# Mutating a minibinder against an EFG domain-containing protein

The target is an elongation factor EFG domain-containing protein from the Terrabacteria group.

Target sequence: MSFEIASIQALKQGLKDAQPVLLEPVVSLHVKVPDSYTGEVISDLNVKRGRILGMTPDDGITQIDAEVPLAEIQRYAQDLRSVSHGKGTYTLEFNHYDQVPPNLEVKIIEDAKRDKLEEAA

Starting binder: SSSRAAAERARELAYRALHEAFQALLRMIADMEESGDDSEEQEEMVERLQQGMLREFRAMQIEIAEAERQ

A model of the two together, with the target as the first chain:
Amino acid sequence: MSFEIASIQALKQGLKDAQPVLLEPVVSLHVKVPDSYTGEVISDLNVKRGRILGMTPDDGITQIDAEVPLAEIQRYAQDLRSVSHGKGTYTLEFNHYDQVPPNLEVKIIEDAKRDKLEEAA
Amino acid sequence: SSSRAAAERARELAYRALHEAFQALLRMIADMEESGDDSEEQEEMVERLQQGMLREFRAMQIEIAEAERQ
Repeated sequence: MSFEIASIQALKQGLKDAQPVLLEPVVSLHVKVPDSYTGEVISDLNVKRGRILGMTPDDGITQIDAEVPLAEIQRYAQDLRSVSHGKGTYTLEFNHYDQVPPNLEVKIIEDAKRDKLEEAA
Repeated sequence: SSSRAAAERARELAYRALHEAFQALLRMIADMEESGDDSEEQEEMVERLQQGMLREFRAMQIEIAEAERQ
């Protein structure tokens, strides 16, 4: 209940503060991998605009906690399997909304306009 | 002023509904991954659902922004 209200206020704030601006969902991502794959997982998350919050080793397995835009992890099951050679698992939950970078915003808007024109044709 | 307020409230309700559906989808994805019973078919379905939700979220924002410019 209160979490929902805070999320809606974040959306309203983004729409008012930087008009016209698009927001994107950011998720909390929790990855468990053998210690030897930690570097490769972190490198992959950095390419995905991820923000590494911390790492917690536990008996040969490290949990990596990060915040990552949902747009960057649309195929994360495949990506994680590749970089961890099938040994990694993950969970995710919603965290907050952030402003889409301006260069991506332009592309998203142009793609949406093109999609509408194709449907009308 | 009252029509503007009504439009803003309708916009808030639309975002709330989309946000709730989005959270429900994310929870379903998390449950499927945690179960460890992932087939490639389940992974493809999850990916399609995520892509569809993101597309709808973006489309809603663009429509609202264009309506406000009028």

All structures and binding outcomes here are computed predictions, with no experiment behind them.

## The later turns of helix 1 and the loop

The model says Ile29Arg greatly strengthens the interface. Binder Ile29 has no stable contact, whereas arginine hydrogen-bonds to the backbone of target Ile73 and lies against Leu92, plausibly thanks to its longer reach and polar tip. Elsewhere, binder His19 meets target Ile8, and binder Gln50 touches target Leu70 and bonds to its backbone. Binder Glu43 leaves target Ala77, and binder Gln51 loses a backbone hydrogen bond with target Gln74. This design becomes the parent, the best so far and the basis for further mutations.

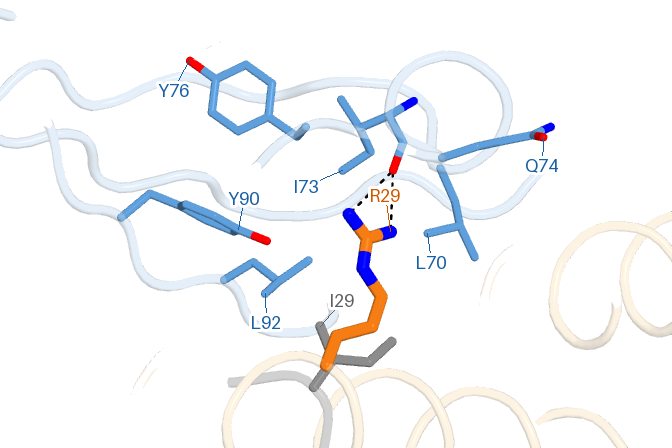
Ile29Arg near target Ile73, Tyr90 and Leu92, with the old side chain gray, the new one orange and target residues blue. Here and below, any dashes link polar atoms that lie close in one sampled model; the text goes by what most predictions agree on, which may be fewer bonds.

For this binder, Leu26Ala is predicted to hinder binding. Leucine rests on target Val27, Leu92 and Phe94, while alanine touches only Glu93. A methyl group is probably too small to cover this hydrophobic patch on the target's strands. Leu26 stays.

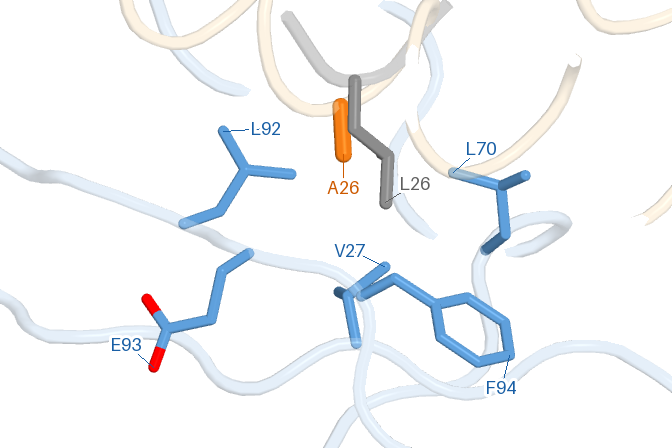
Leu26Ala beside target Val27, Leu92, Glu93 and Phe94.

With Asp38Glu, the binder's modelled hold on the target is about the same. The loop aspartate only grazes target Arg81, and the longer glutamate forms a salt bridge with it. Binder Glu43 already pairs with that arginine, which may be why another acid adds little. The parent keeps Asp38.

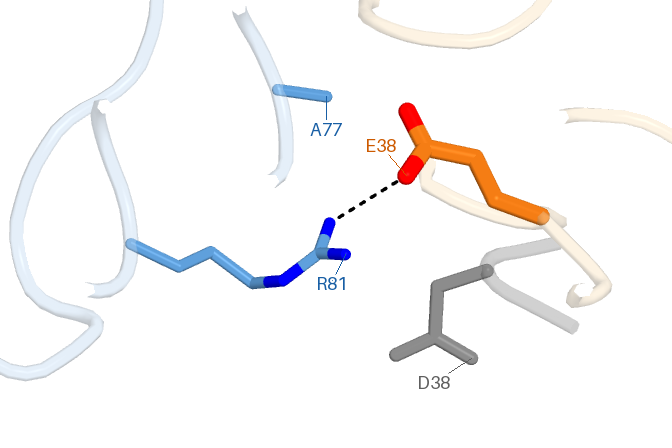
Asp38Glu with target Ala77 and Arg81.

## Along the two helices

Per the model, Leu13Ala leaves recognition of the target essentially intact. Neither side chain makes a lasting target contact from this spot on helix 1, so trimming it removes no packing from the interface. The mutation is not carried forward.

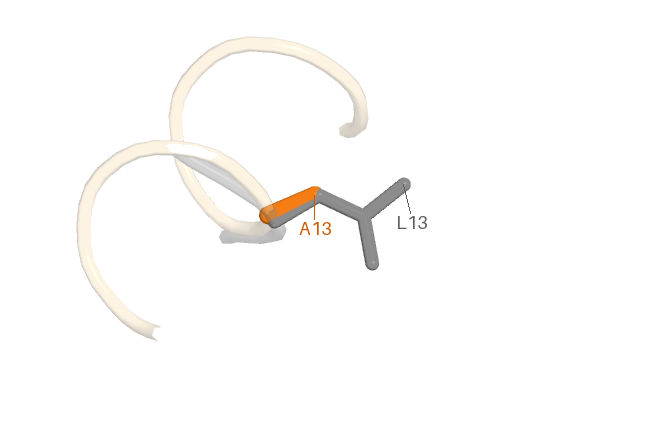
Leu13Ala, with no target residue near enough to draw.

Leu54Trp makes the binder far less sticky in the prediction. In the parent, Leu54 on helix 2 fits against target Pro25 and Ala71. With tryptophan, the model cannot place the binder reliably, so there are no new contacts to interpret. The bulky indole likely exceeds the available space, and Leu54 is retained.

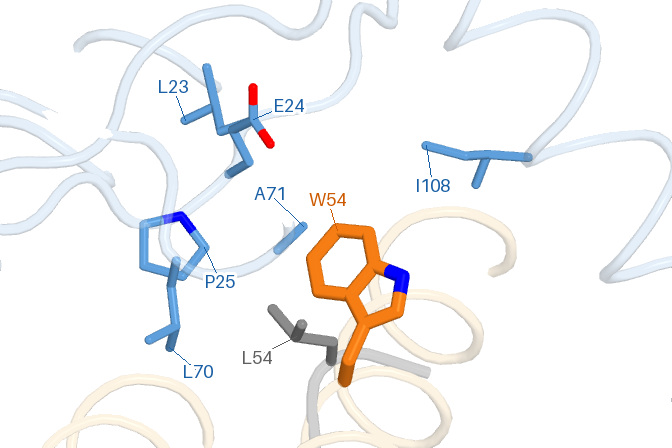
Leu54Trp laid onto the parent's pose, near target Pro25, Leu70 and Ala71.

The sequence containing Glu40Asp is expected to bind about as tightly as the parent. Neither acid, at the start of helix 2, engages the target consistently. Binder Asp38 picks up a salt bridge with target Arg81, again without apparent benefit. The parent is unchanged.

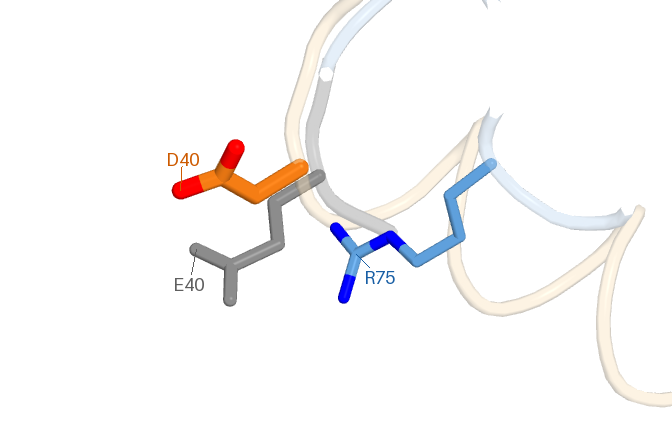
Glu40Asp with target Arg75.

## Near the target's N-terminal segment

The model says Arg16Leu leaves the interface about as strong as before. Arginine on helix 1 leans on target Ile8, and leucine does likewise, so this contact needs no positive charge. Binder Glu20 also comes near the like-charged target Glu4, at no evident cost. The parent keeps Arg16.

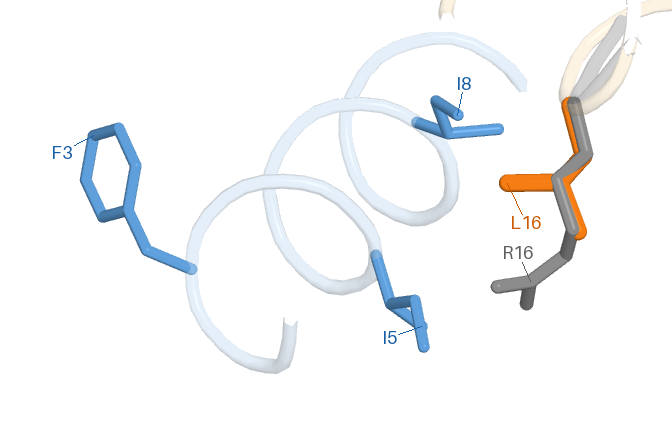
Arg16Leu near target Phe3, Ile5 and Ile8.

Arg16Val is also predicted to be neutral for binding. The shorter valine gives up the contact with target Ile8 and finds no dependable replacement. Taken with the leucine result, this suggests that packing from position 16 contributes little. Valine is not adopted.

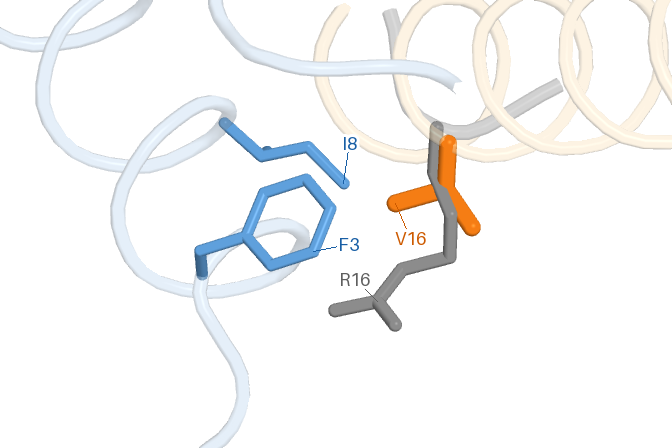
Arg16Val near target Phe3 and Ile8.

With Gln61Glu, the computed hold on the target loosens sharply. Gln61, late in helix 2, sits against target Leu22 and Leu23 and hydrogen-bonds to the Leu23 backbone. The glutamate design has no trustworthy bound arrangement. Glutamate has nearly the same shape, but it lacks the amide's hydrogen-bond donor and would bring a charge among leucines, and either could explain the loss. Gln61 stays.

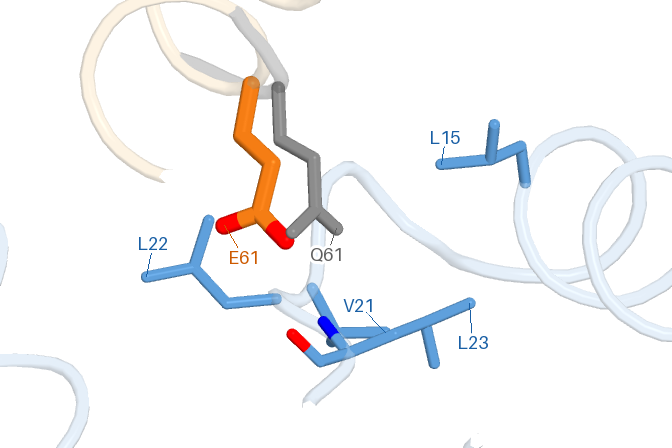
Gln61Glu laid onto the parent's pose, near target Leu15, Val21, Leu22 and Leu23.

## Acidic positions around the rim

Per the model, Glu20Lys makes little difference to recognition. Glu20 on helix 1 has no persistent contact in the parent. Lysine reaches target Glu4 but forms no salt bridge, so the charge reversal appears to yield only a peripheral touch. It is not kept.

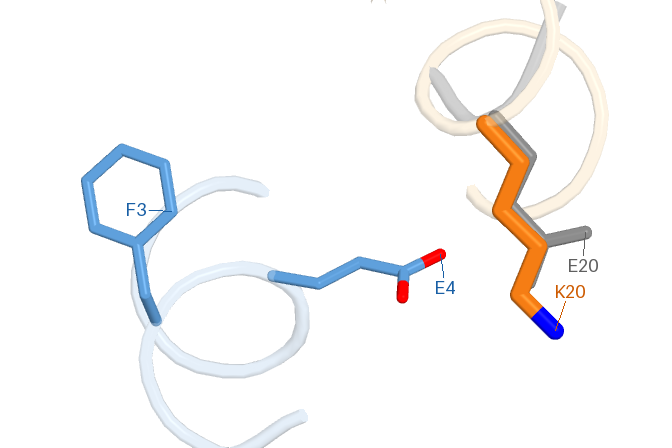
Glu20Lys with target Phe3 and Glu4.

Glu43Ala leaves the binder no more or less sticky in the prediction. The helix 2 glutamate forms a salt bridge with target Arg81, whereas alanine merely brushes Arg75. Binder Asp38 takes over the pairing with Arg81, which may compensate. The parent retains Glu43.

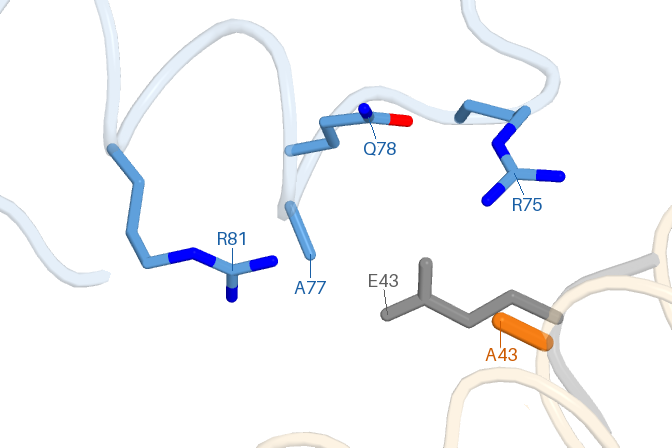
Glu43Ala near target Arg75, Ala77, Gln78 and Arg81.

The sequence containing Glu20Asp is modelled to bind with much the same tightness. Aspartate, like glutamate, has no regular partner on the target, consistent with a tolerant position. A distant salt bridge appears between binder Glu66 and target Lys116 without a noticeable gain. The parent stands.

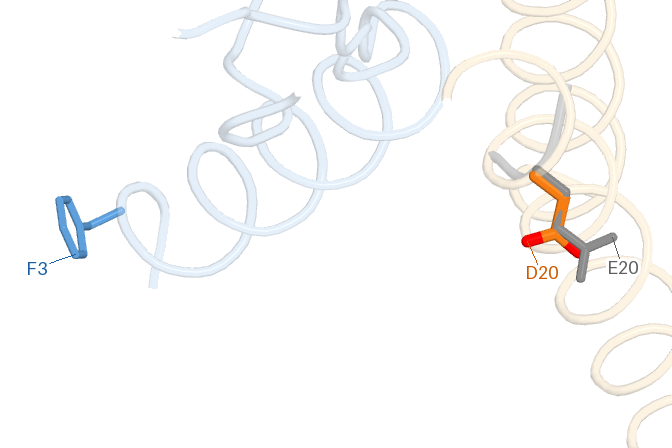
Glu20Asp with target Phe3.

## Around target Pro25 and Tyr97

The model says Leu18Phe strengthens the interface by a wide margin. Leu18 on helix 1 makes no sustained target contact, while phenylalanine settles against target Pro25, Leu70 and Tyr97. Its larger, flat ring probably fills hydrophobic space that leucine leaves open.

The binder also shifts. Its Tyr15 leaves target Leu11 and Leu15 for Leu23 and Tyr97, making a backbone hydrogen bond with the latter, and its Glu12 parts from target Lys12. The gain may reflect this new seating as well as the ring itself. This design, carrying Arg29 and Phe18, becomes the parent.

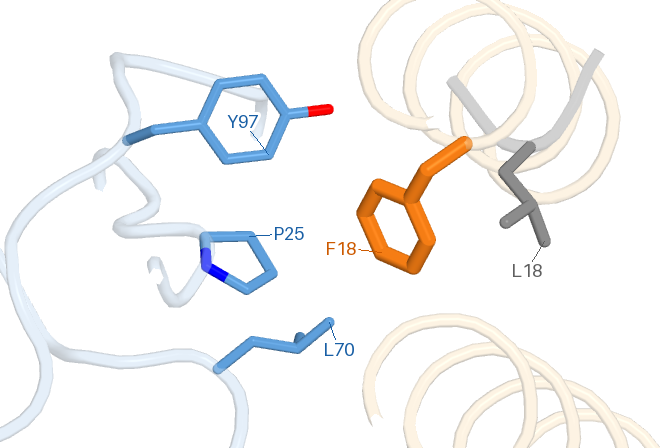
Leu18Phe with target Pro25, Leu70 and Tyr97.

For this binder, Phe57Gln is predicted to hinder binding severely. Phe57 on helix 2 lies against target Pro25 and Tyr97, but glutamine only skims these residues and Leu23. Binder Phe18 loses its contact with Tyr97 too. The phenylalanines seem to form a shared hydrophobic cluster that a flexible polar side chain cannot support. Phe57 stays.

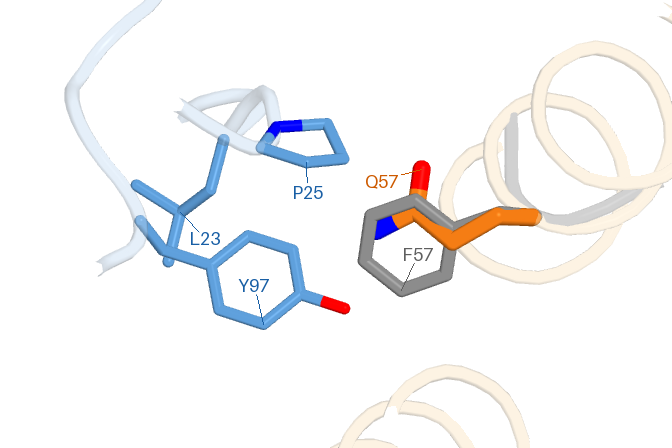
Phe57Gln with target Leu23, Pro25 and Tyr97.

With Tyr15Arg, the modelled hold on the target hardly changes. Arginine on helix 1 loses tyrosine's contact with target Leu23 but preserves both the packing and the backbone hydrogen bond with Tyr97. An aromatic ring therefore seems unnecessary here. The parent keeps Tyr15.

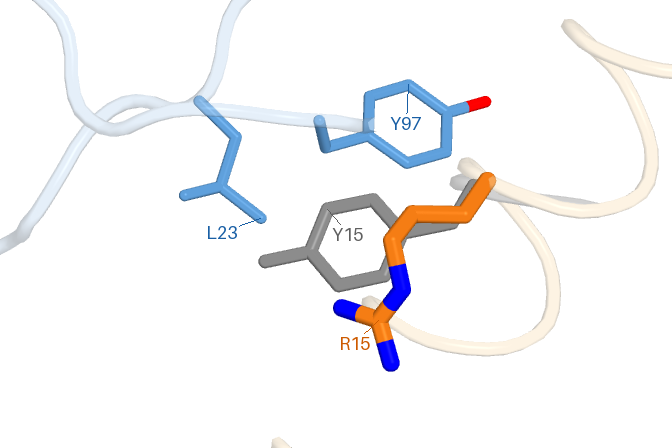
Tyr15Arg with target Leu23 and Tyr97.

## The target loop around Arg75

Per the model, Glu47Lys impairs recognition of the target. Glu47 on helix 2 rests against target Gln74 and Arg75 and hydrogen-bonds to the backbone of Ala77. Lysine still touches Arg75, but it brings like charges together and loses that bond, which likely accounts for the decline.

The binder moves as well, and its Tyr15 detaches from target Leu23 and Tyr97. Binder His19 gains a hydrogen bond to target Tyr97, while binder Phe22 and Gln23 meet target Pro25 and Phe94, respectively, apparently without making up the loss. Glu47 is retained.

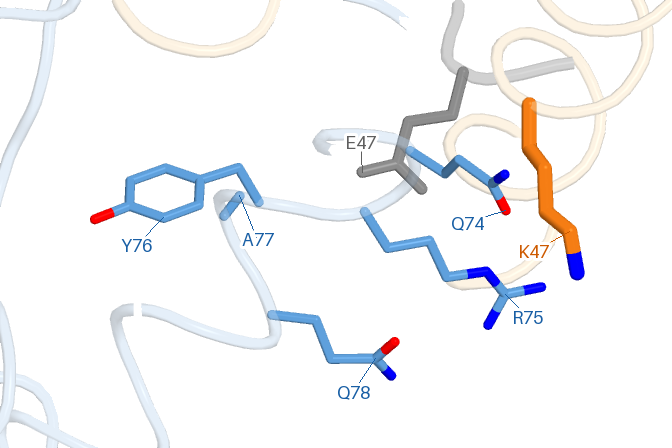
Glu47Lys near target Gln74, Arg75, Tyr76 and Ala77.

## The complex and the target's preferences

The best design carries Leu18Phe and Ile29Arg. Its interface is confidently modelled, and it is predicted to bind far better than the starting binder.

Final binder: SSSRAAAERARELAYRAFHEAFQALLRMRADMEESGDDSEEQEEMVERLQQGMLREFRAMQIEIAEAERQ

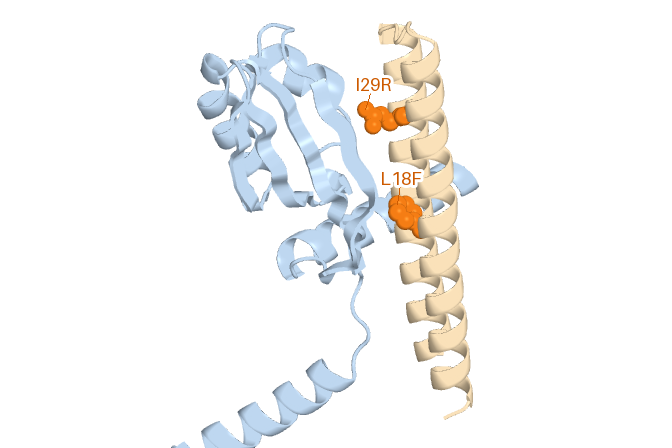
The final complex, with the target pale blue, the binder pale orange and the side chains that differ from the start as orange spheres.

The predictions favor a well-fitted hydrophobic center over target Pro25, Leu70 and Tyr97, with aromatic rings at binder positions 18 and 57 and a medium-sized leucine at 54. Leucine at 26 extends the coverage to target Leu92. Binder Phe22 also contacts this surface, although its importance is untested.

Around that center, the predictions favor polar groups that can reach the target's backbone: a neutral glutamine at binder position 61 for Leu23, and glutamate at 47 for Ala77. Arginine is preferred to isoleucine at 29, though its partners vary. In the final model it rests on target Tyr90, and binder Gln50 bonds to the Ile73 backbone.

Binder positions 13, 15, 16, 20, 38, 40 and 43 tolerate the substitutions tried, and extra salt bridges at the rim bring no clear predicted gain. The changes to avoid, according to the predictions, are shrinking Leu26, crowding position 54 with tryptophan, making position 57 polar, putting an acid at 61, and placing a positive charge at 47 beside target Arg75.